# Changing a nanobody at the helix and strand of an ABM domain

The nanobody covered an acidic surface on an ABM domain-containing protein from Alphaproteobacteria. The site comprised a helix that mixed carboxylates with hydrophobic side chains, the highly charged strand that followed it, and a little of the nearby loops.

Target sequence: MPVALLITFETSQADHILTQLRAYKEREFDRNPPRGFLRSSVEESAGKVVFRSEWENDDALEYVRDSAPFEACLDLCDIYADDRKDEKIEI

Starting nanobody: QLQLVESGGGLVQAGGSLRLSCTASGSSYLMGWFRQGPGKEREFVASIFVESGRIYYVDSVKGRFTISRDNAKNTLYLQMNSLKSEDTAVYYCAAHTRSGGSSKRHWGKGTRVTVSS

Predicted starting complex, target first:
Amino acid sequence: MPVALLITFETSQADHILTQLRAYKEREFDRNPPRGFLRSSVEESAGKVVFRSEWENDDALEYVRDSAPFEACLDLCDIYADDRKDEKIEI
Amino acid sequence: QLQLVESGGGLVQAGGSLRLSCTASGSSYLMGWFRQGPGKEREFVASIFVESGRIYYVDSVKGRFTISRDNAKNTLYLQMNSLKSEDTAVYYCAAHTRSGGSSKRHWGKGTRVTVSS
């Protein structure tokens, strides 16, 4: 069952978060996509930054979600966020 | 409601040291210090992730400032050494709480640090 992970940051400092997410996406998803990875996007609008990733199944998503690089990226983003919401969605 | 109370600010000469404290009324997963200088936006100084102990600093304070936490007292510290005039600011404690797949940052009232030449 394909799944998506949406991570939404509310922030007045979007540039810091965008820098981290775009570097992560380029390094970890675009150049050498993990097993089961489908696609991802980073969008910014009106004080929100949305990091979306889509996966063939829940196991593929959770493997990456538990990885040190993924956790470190979110840690750096959290520093600059007023709020963060994570949503997992069947697609 | 998470409450954060800072203390330890004051007037200090350049080259001197101060230790800031922040006591939290509840648990959080990420705590840190920000500062706001005259006419400037609030900027990141240092943070610590409570469970992992991972620490981050802005480059301008590396080697001079040390963040730490006393879990028993639920208190965050910032040891500031080799203070410079550009460190003059109101220092704010921040903490992030997490509930049901959401997180929120909370702010203290701030404590003023003035570094004189």
């Amino acid at each position: 069952m394909p799944v998506a992970l949406l991570i939404t940051f509310e922030t007045s400092q979007a540039d810091h978060i965008l820098t981290q997410l775009r570097a992560y996406k380029e390094r970890e998803f675009d150049r050498n996509p993990p097993r089961g990875f489908l696609r991802s996007s980073v969008e910014e609008s009106a004080g929100k930054v949305v990091f979306r990733s889509e996966w063939e199944n829940d196991d593929a998503l959770e493997y990456v979600r538990d990885s040190a690089p993924f956790e470190a990226c979110l840690d750096l983003c959290d520093i600059y966020a007023d709020d963060r919401k994570d949503e997992k969605i069947e697609i | 409601q998470l409450q954060l109370v800072e203390s330890g600010g004051g007037l200090v000469q350049a080259g001197g040291s101060l230790r800031l404290s922040c006591t939290a009324s509840g648990s959080s997963y990420l705590m840190g210090w920000f500062r706001q200088g005259p006419g400037k936006e609030r900027e990141f100084v240092a943070s610590i992730f409570v469970e992992s102990g991972r620490i981050y600093y802005v480059d301008s304070v590396k080697g001079r400032f040390t963040i730490s936490r006393d879990n028993a007292k639920n208190t965050l510290y910032l040891q500031m050494n080799s203070l410079k005039s550009e460190d003059t600011a109101v220092y704010y404690c921040a903490a992030h709480t997490r509930s049901g797949g959401s997180s929120k940052r909370h702010w203290g009232k701030g404590t003023r640090v003035t570094v004189s030449s």

All effects on binding were estimated from computed structures, and none was tested experimentally. Numbering runs sequentially along each chain and follows no antibody scheme.

At the start, the binder's first two complementarity-determining loops, CDR1 and CDR2, met the target helix around Asp75 to Ile79, joined by framework residues Phe34 and Phe44. CDR3 ran along the target strand, making backbone hydrogen bonds with Asp82, Arg84 and Asp86. Every change was made in the binder, and each design was compared with the parent sequence, the best up to that point.

## His96 to Asn, Gly101 to Asn, Arg105 to Lys

These CDR3 changes were predicted to improve binding and were carried forward. Asn96 kept a hydrogen bond to the backbone of target Asp78 but released Ala81. Lys105 bonded to the target backbone at Asp78 and Ile79, whereas arginine had reached Ile79 and Ala81 and formed a salt bridge with Asp82. Lysine's ammonium group may have suited the carbonyls at the helix end. Asn101 preserved the backbone pairing with target Asp86.

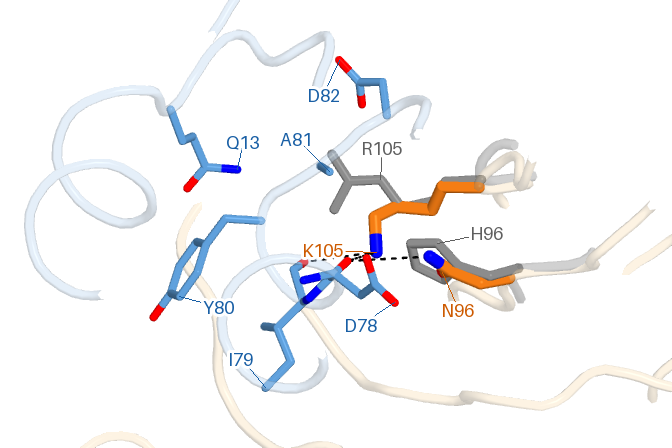
Arg105 to Lys and His96 to Asn near target Asp78 to Asp82, with old side chains gray, new ones orange and target residues blue. Dashes in these pictures mark polar contacts in a single prediction; the text counts only contacts that most of the models share.

## Tyr29 to Asn, Tyr56 to Glu

Predicted binding was essentially unchanged, so the parent sequence stayed. In CDR1, Asn29 lost tyrosine's hydrogen bond and packing with target Asp78. In CDR2, Glu56 still lay against target Leu76 and Ile79, and binder Arg54 gained contact with Leu76, perhaps offsetting the loss.

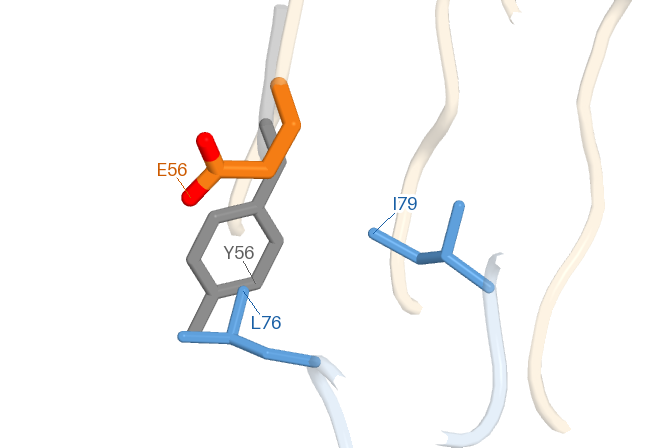
Tyr56 to Glu beside target Leu76 and Ile79.

## Asn96 to Asp, Ser102 to Thr, Lys104 to Gly

This CDR3 combination was predicted to impair binding. Asp96 lost the bond to the backbone of target Asp78, plausibly because a carboxylate cannot donate a hydrogen bond as an amide can. Positions 102 and 104 had little target contact before or after. A new salt bridge from binder Arg98 to target Asp78 evidently did not compensate.

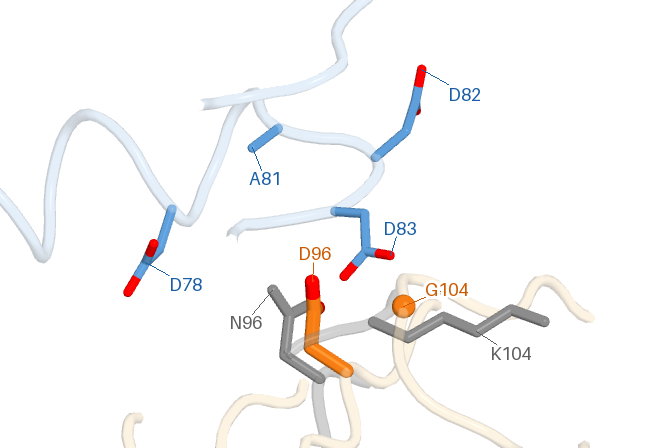
Asn96 to Asp and Lys104 to Gly with target Asp78, Ala81, Asp82 and Asp83.

## Ser102 to Lys, Lys104 to Ser

The pair was predicted to improve binding and entered the parent sequence. Both old residues had only grazed the strand. Ser104 now hydrogen-bonded to target Asp83, Lys102 lay along target Lys85, and binder Asn101 gained a bond to the backbone of target Asp86. The closer fit may have outweighed repulsion between the lysines.

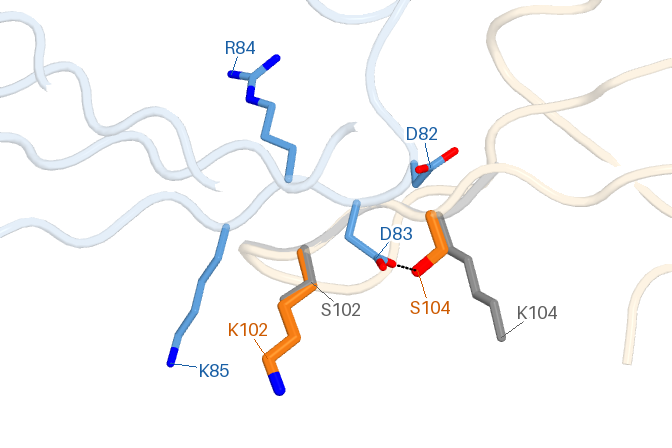
Ser102 to Lys and Lys104 to Ser along target Asp82 to Lys85.

## Tyr29 to Glu, Phe49 to Tyr, Ser103 to Tyr

Together, these changes were predicted to impair binding greatly. Glu29 lost contact with target Asp78, as might be expected between two acids. In CDR2, Tyr49 gained a bond to the backbone of target Asp75 but left Ile79. Tyr103 kept its backbone pairing with target Arg84 and added packing there, so new contacts alone did not ensure a gain.

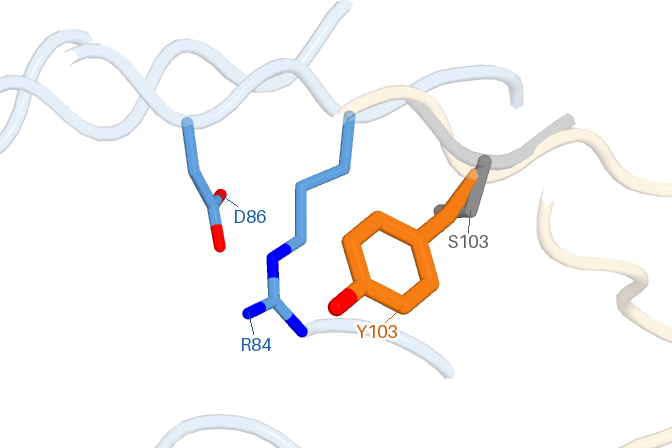
Ser103 to Tyr near target Arg84 and Asp86.

## Asn96 to His, Asn101 to Gly, Lys102 to Ser

Restoring these starting residues was predicted to impair binding sharply. Gly101 kept its backbone pairing with target Asp86 but lacked asparagine's additional bond, and Ser102 only brushed target Lys85. His96 still bonded to the backbone of target Asp78, while binder Lys105 ceased to. CDR3 side chains thus appeared to matter beyond the strand pairing itself.

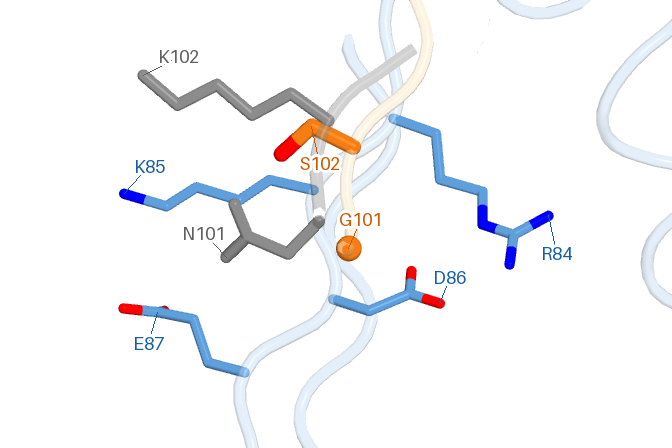
Asn101 to Gly and Lys102 to Ser beside target Arg84 to Glu87.

## Lys102 to Pro, Ser103 to Thr, Ser104 to Lys

A large impairment of binding was predicted. Pro102 rested against target Arg84 and Lys85, Thr103 added a bond to the Arg84 backbone, and Lys104 replaced a hydrogen bond to target Asp83 with a salt bridge. However, binder Asn101 lost its backbone pairing with target Asp86, and binder Asn96 released target Asp78. Proline's constrained backbone may have distorted the loop.

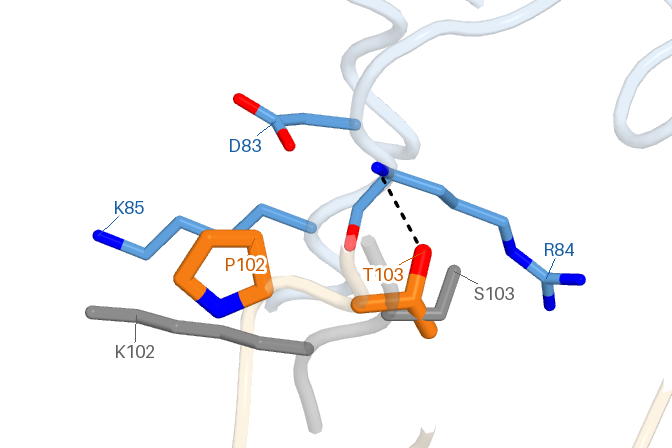
Ser103 to Thr and Lys102 to Pro against target Asp83, Arg84 and Lys85.

## Ser47 to Phe, Asn96 to Met, Asn101 to Gln

These substitutions were predicted to impair binding. Phe47, at the edge of CDR2, touched target Ile79 as serine had. Met96 exchanged the bond to the backbone of target Asp78 for glancing contacts, and Gln101 retained only the backbone pairing with target Asp86. Asparagine's short amide seemed the better fit at both sites.

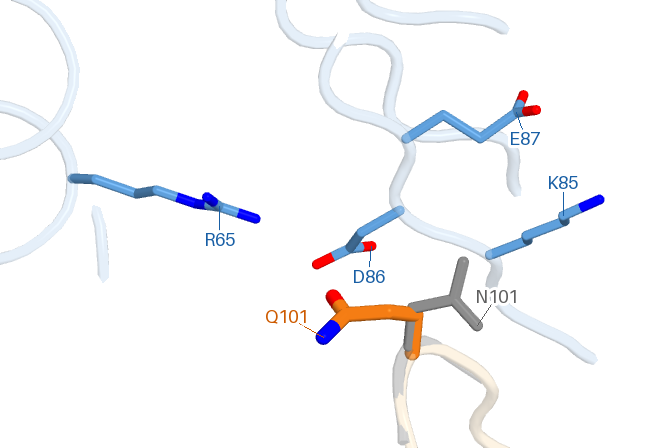
Asn101 to Gln with target Arg65, Lys85, Asp86 and Glu87.

## Tyr29 to Phe, Leu30 to Phe, Val50 to Ile

This set was predicted to improve binding, and the design became the parent sequence. In CDR1, Phe29 stayed against target Asp78 without tyrosine's hydrogen bond, while Phe30 touched target Ile79 but no longer Asp78. Position 50 in CDR2 made no lasting contact before or after.

Elsewhere, binder Phe49 reached target Asp78, binder Arg54 gained a salt bridge with target Glu71, and the backbone of framework Arg42 bonded to target Gln13. The benefit may have come from how the nanobody settled over the helix, although no single change could be credited.

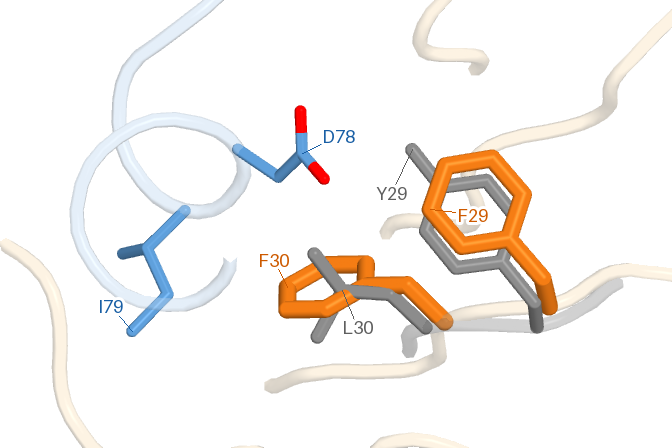
Leu30 to Phe and Tyr29 to Phe at target Asp78 and Ile79.

## Ser52 to Arg, Asn101 to Asp, Lys105 to Arg

The prediction was impaired binding. Arg52 gave a previously unengaged CDR2 position a salt bridge to target Glu71, and Arg105 reproduced lysine's contacts. Asp101, however, lost the additional bond to target Asp86 and brought a negative charge near that acid, a plausible cost. Binder Arg42 also let go of target Gln13.

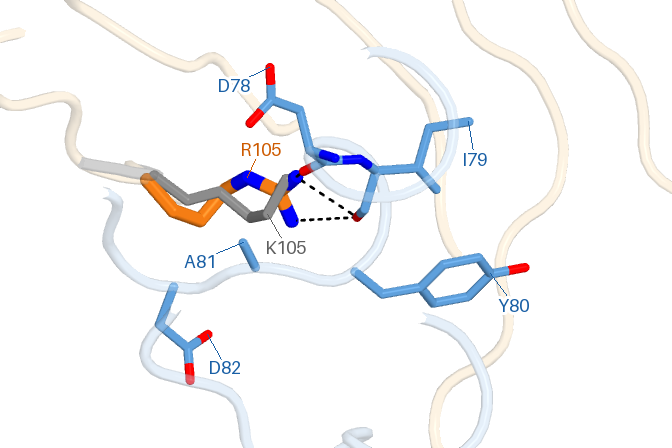
Lys105 to Arg near target Asp78 to Asp82.

## Ser103 to Pro, Ser104 to Thr

Replacing both serines was predicted to impair binding severely. Proline has no backbone amide hydrogen, which probably explained the lost pairing with target Arg84. Thr104 failed to keep serine's bond to target Asp83, and binder Asn101 lost its backbone pairing with target Asp86, suggesting that the disruption spread along the strand.

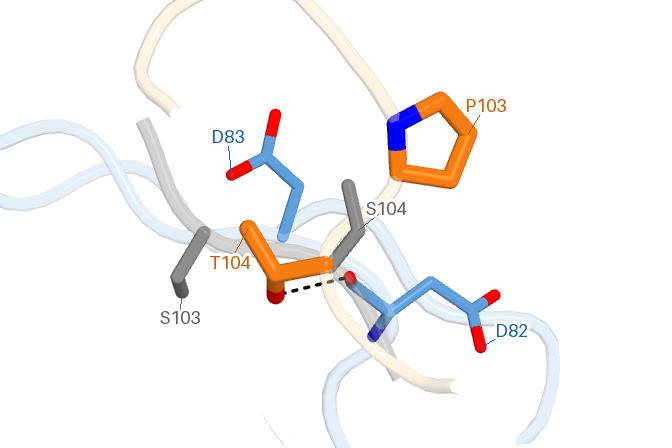
Ser103 to Pro and Ser104 to Thr near target Asp82 and Asp83, with the old binder overlaid on the new pose.

## Arg54 to Lys, Lys102 to Pro

The two changes were predicted to impair binding markedly. Arg54 had bridged target Glu71 and Asp75, but lysine only skimmed them, perhaps because it lacked arginine's broad guanidinium group. Pro102 touched target Arg84 instead of Lys85 and again coincided with loss of the backbone pairing between binder Asn101 and target Asp86.

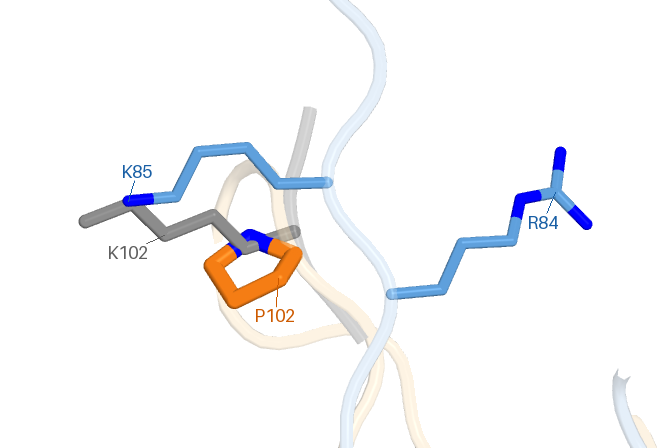
Lys102 to Pro beside target Arg84 and Lys85.

## Arg54 to Asn, Tyr56 to Glu, Asn96 to Ser

Binding was predicted to be heavily impaired. Asn54 lost the salt bridges, and Ser96 no longer reached the backbone of target Asp78. Glu56 remained against target Leu76 and Ile79 but gave up Asp75. Because Glu56 had been tolerated in an earlier design, the other changes, or the newer parent sequence, may have made the difference.

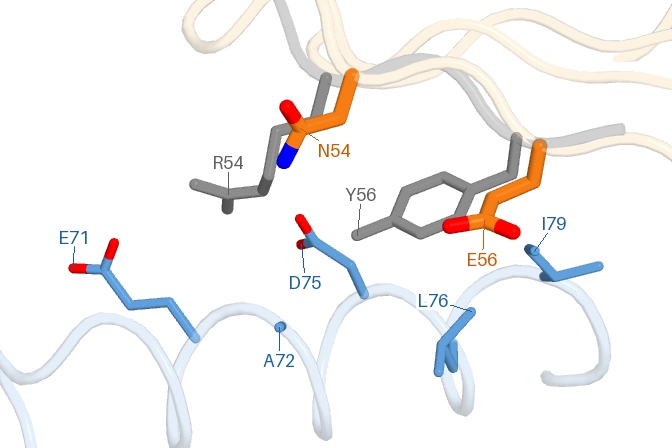
Tyr56 to Glu and Arg54 to Asn facing target Glu71, Asp75, Leu76 and Ile79.

## Arg54 to Ile, Asn101 to Gly, Ser103 to Arg

This combination was predicted to impair binding greatly. Nonpolar Ile54 left the helix acids, binder Tyr56 lost target Asp75, and Gly101 dropped the additional bond to target Asp86. Arg103 kept its backbone pairing and gained a salt bridge with target Asp78, but it also placed a positive charge beside target Arg84.

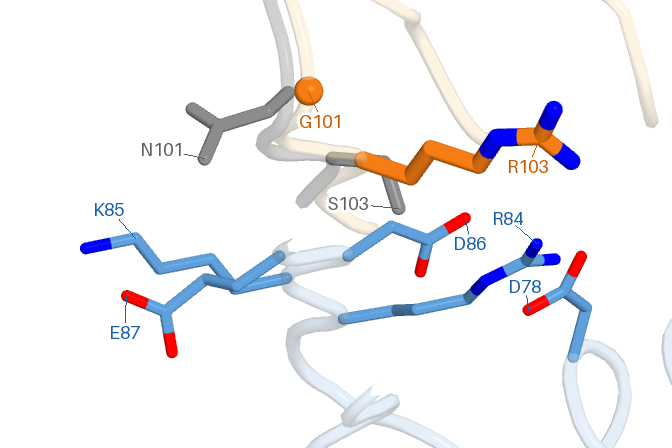
Ser103 to Arg and Asn101 to Gly with target Asp78 and Arg84 to Glu87.

## Phe49 to Tyr, Tyr56 to Ala

Changing these CDR2 aromatics was predicted to impair binding strongly. Ala56 lost tyrosine's contacts with target Asp75, Leu76 and Ile79. Tyr49 touched only target Asp75, whereas phenylalanine had also covered Asp78 and Ile79, and binder Arg54 lost its bridge to target Glu71. Uncovering so much of the helix was the likely cost.

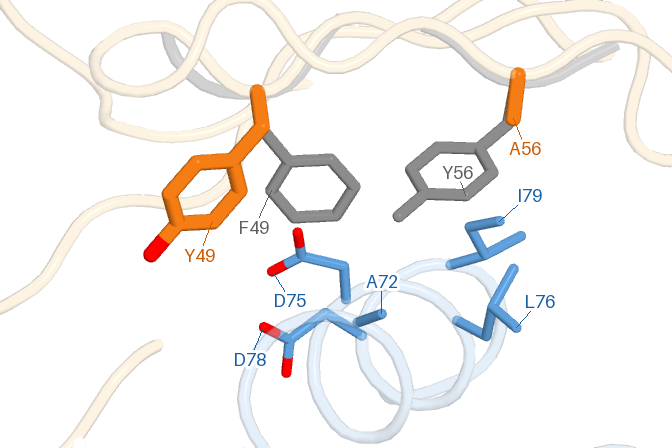
Phe49 to Tyr and Tyr56 to Ala over target Asp75, Leu76, Asp78 and Ile79.

## Asn96 to Tyr, Asn101 to Tyr, Lys105 to His

Placing these rings in CDR3 was predicted to impair binding severely. Tyr96 leaned on target Asp78 and Tyr101 on target Lys85, but neither kept asparagine's hydrogen bonds. His105 bonded only to the backbone of target Ala81, abandoning Asp78, Ile79 and Asp82. Bulk apparently could not replace well-placed polar groups.

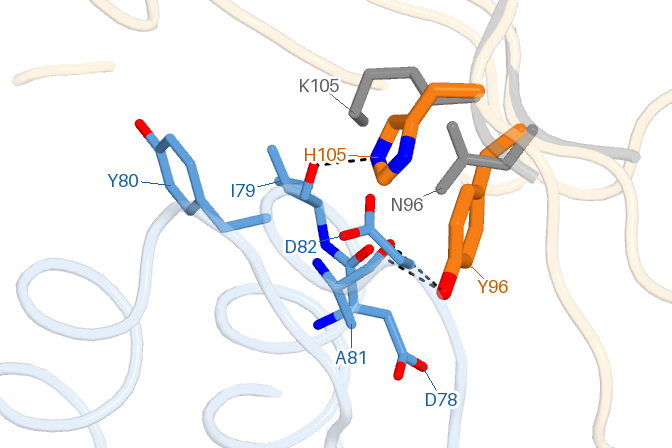
Lys105 to His and Asn96 to Tyr near target Asp78 to Asp82, with the old binder overlaid on the new pose.

## Phe29 to Tyr, Asn96 to His

These reversions were predicted to impair binding. Tyr29 regained its hydrogen bond to target Asp78, and His96 kept the bond to that residue's backbone. Binder Lys105, however, shifted a bond from target Asp78 to Ala81. It had also lost Asp78 when histidine was restored before, suggesting that positions 96 and 105 influenced each other.

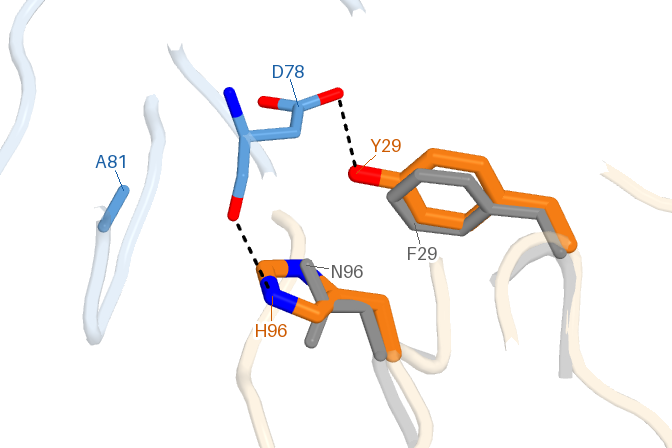
Asn96 to His and Phe29 to Tyr beside target Asp78 and Ala81.

## Arg54 to His, Asn101 to His, Lys105 to Arg

Here the changes were predicted to impair binding sharply. His54, shorter and usually neutral, replaced the salt bridges with a hydrogen bond to target Asp75. His101 kept only the backbone pairing with target Asp86. Since Arg105 matched lysine's contacts, the other two changes offered the likelier explanation.

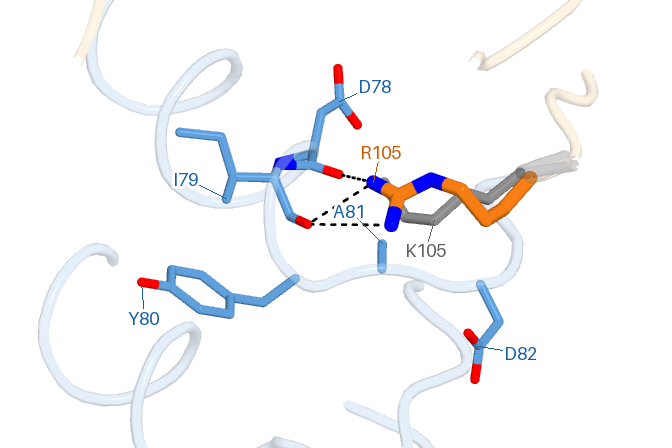
Lys105 to Arg with target Asp78, Ile79 and Asp82.

## Phe30 to Met, Arg54 to Asn, Lys105 to Phe

This set was predicted to impair binding greatly. The old residues had engaged target Ile79, the helix acids and the backbone at the helix end, respectively. The new design could not be placed reliably on the target, so its contacts could not explain the result.

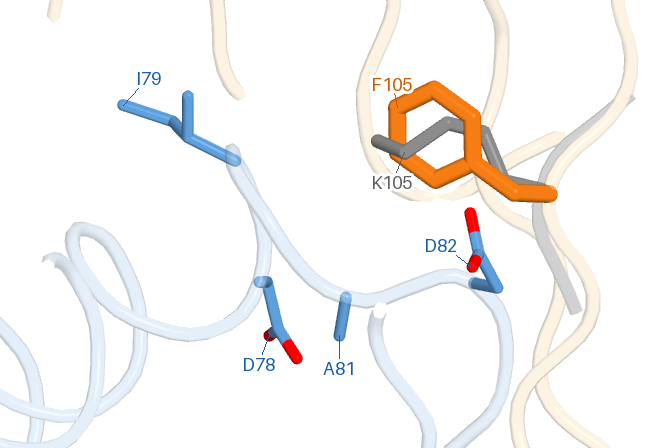
Lys105 to Phe near target Asp78, Ile79, Ala81 and Asp82, with the variant overlaid on the earlier design's pose.

## The resulting nanobody

The best design carried Tyr29 to Phe, Leu30 to Phe, Val50 to Ile, His96 to Asn, Gly101 to Asn, Ser102 to Lys, Lys104 to Ser and Arg105 to Lys. It was predicted to bind far better than the starting nanobody, and its interface was modeled with confidence.

Final sequence: QLQLVESGGGLVQAGGSLRLSCTASGSSFFMGWFRQGPGKEREFVASIFIESGRIYYVDSVKGRFTISRDNAKNTLYLQMNSLKSEDTAVYYCAANTRSGNKSSKHWGKGTRVTVSS

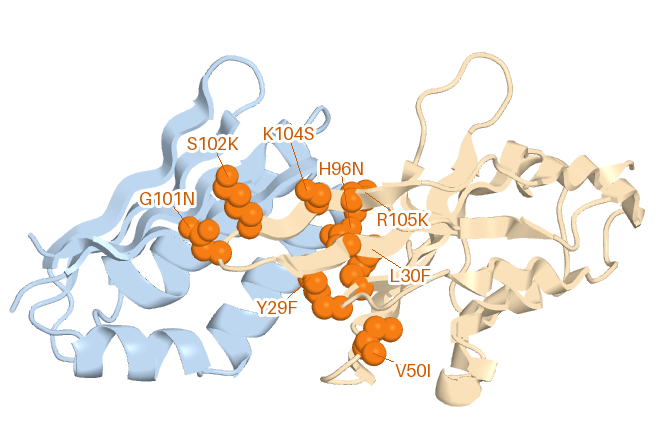
The final complex, with the target pale blue, the binder pale orange and side chains that differ from the start as orange spheres.

## What the predictions favored

Because changes always came in groups, the preferences at single positions remained inferences. Over the helix, the predictions favored aromatic cover: binder Phe30, Phe34, Phe44, Phe49 and Tyr56 around target Ile79, with Phe29 against target Asp78. Beside this patch, they favored arginine at binder position 54 to span target Glu71 and Asp75.

At the helix end, they favored hydrogen-bond donors that reached the target backbone, namely binder Asn96 and Lys105. Along the strand, they favored intact backbone pairing through binder positions 101, 103 and 105, supported by asparagine at 101, lysine at 102 and small serines at 103 and 104.

The changes to avoid, by these predictions, were proline at binder position 102 or 103, replacement of Asn96 or Asn101, tyrosine at 49, alanine at 56, rings at 105, and loss of Arg54, even to a lysine of the same charge.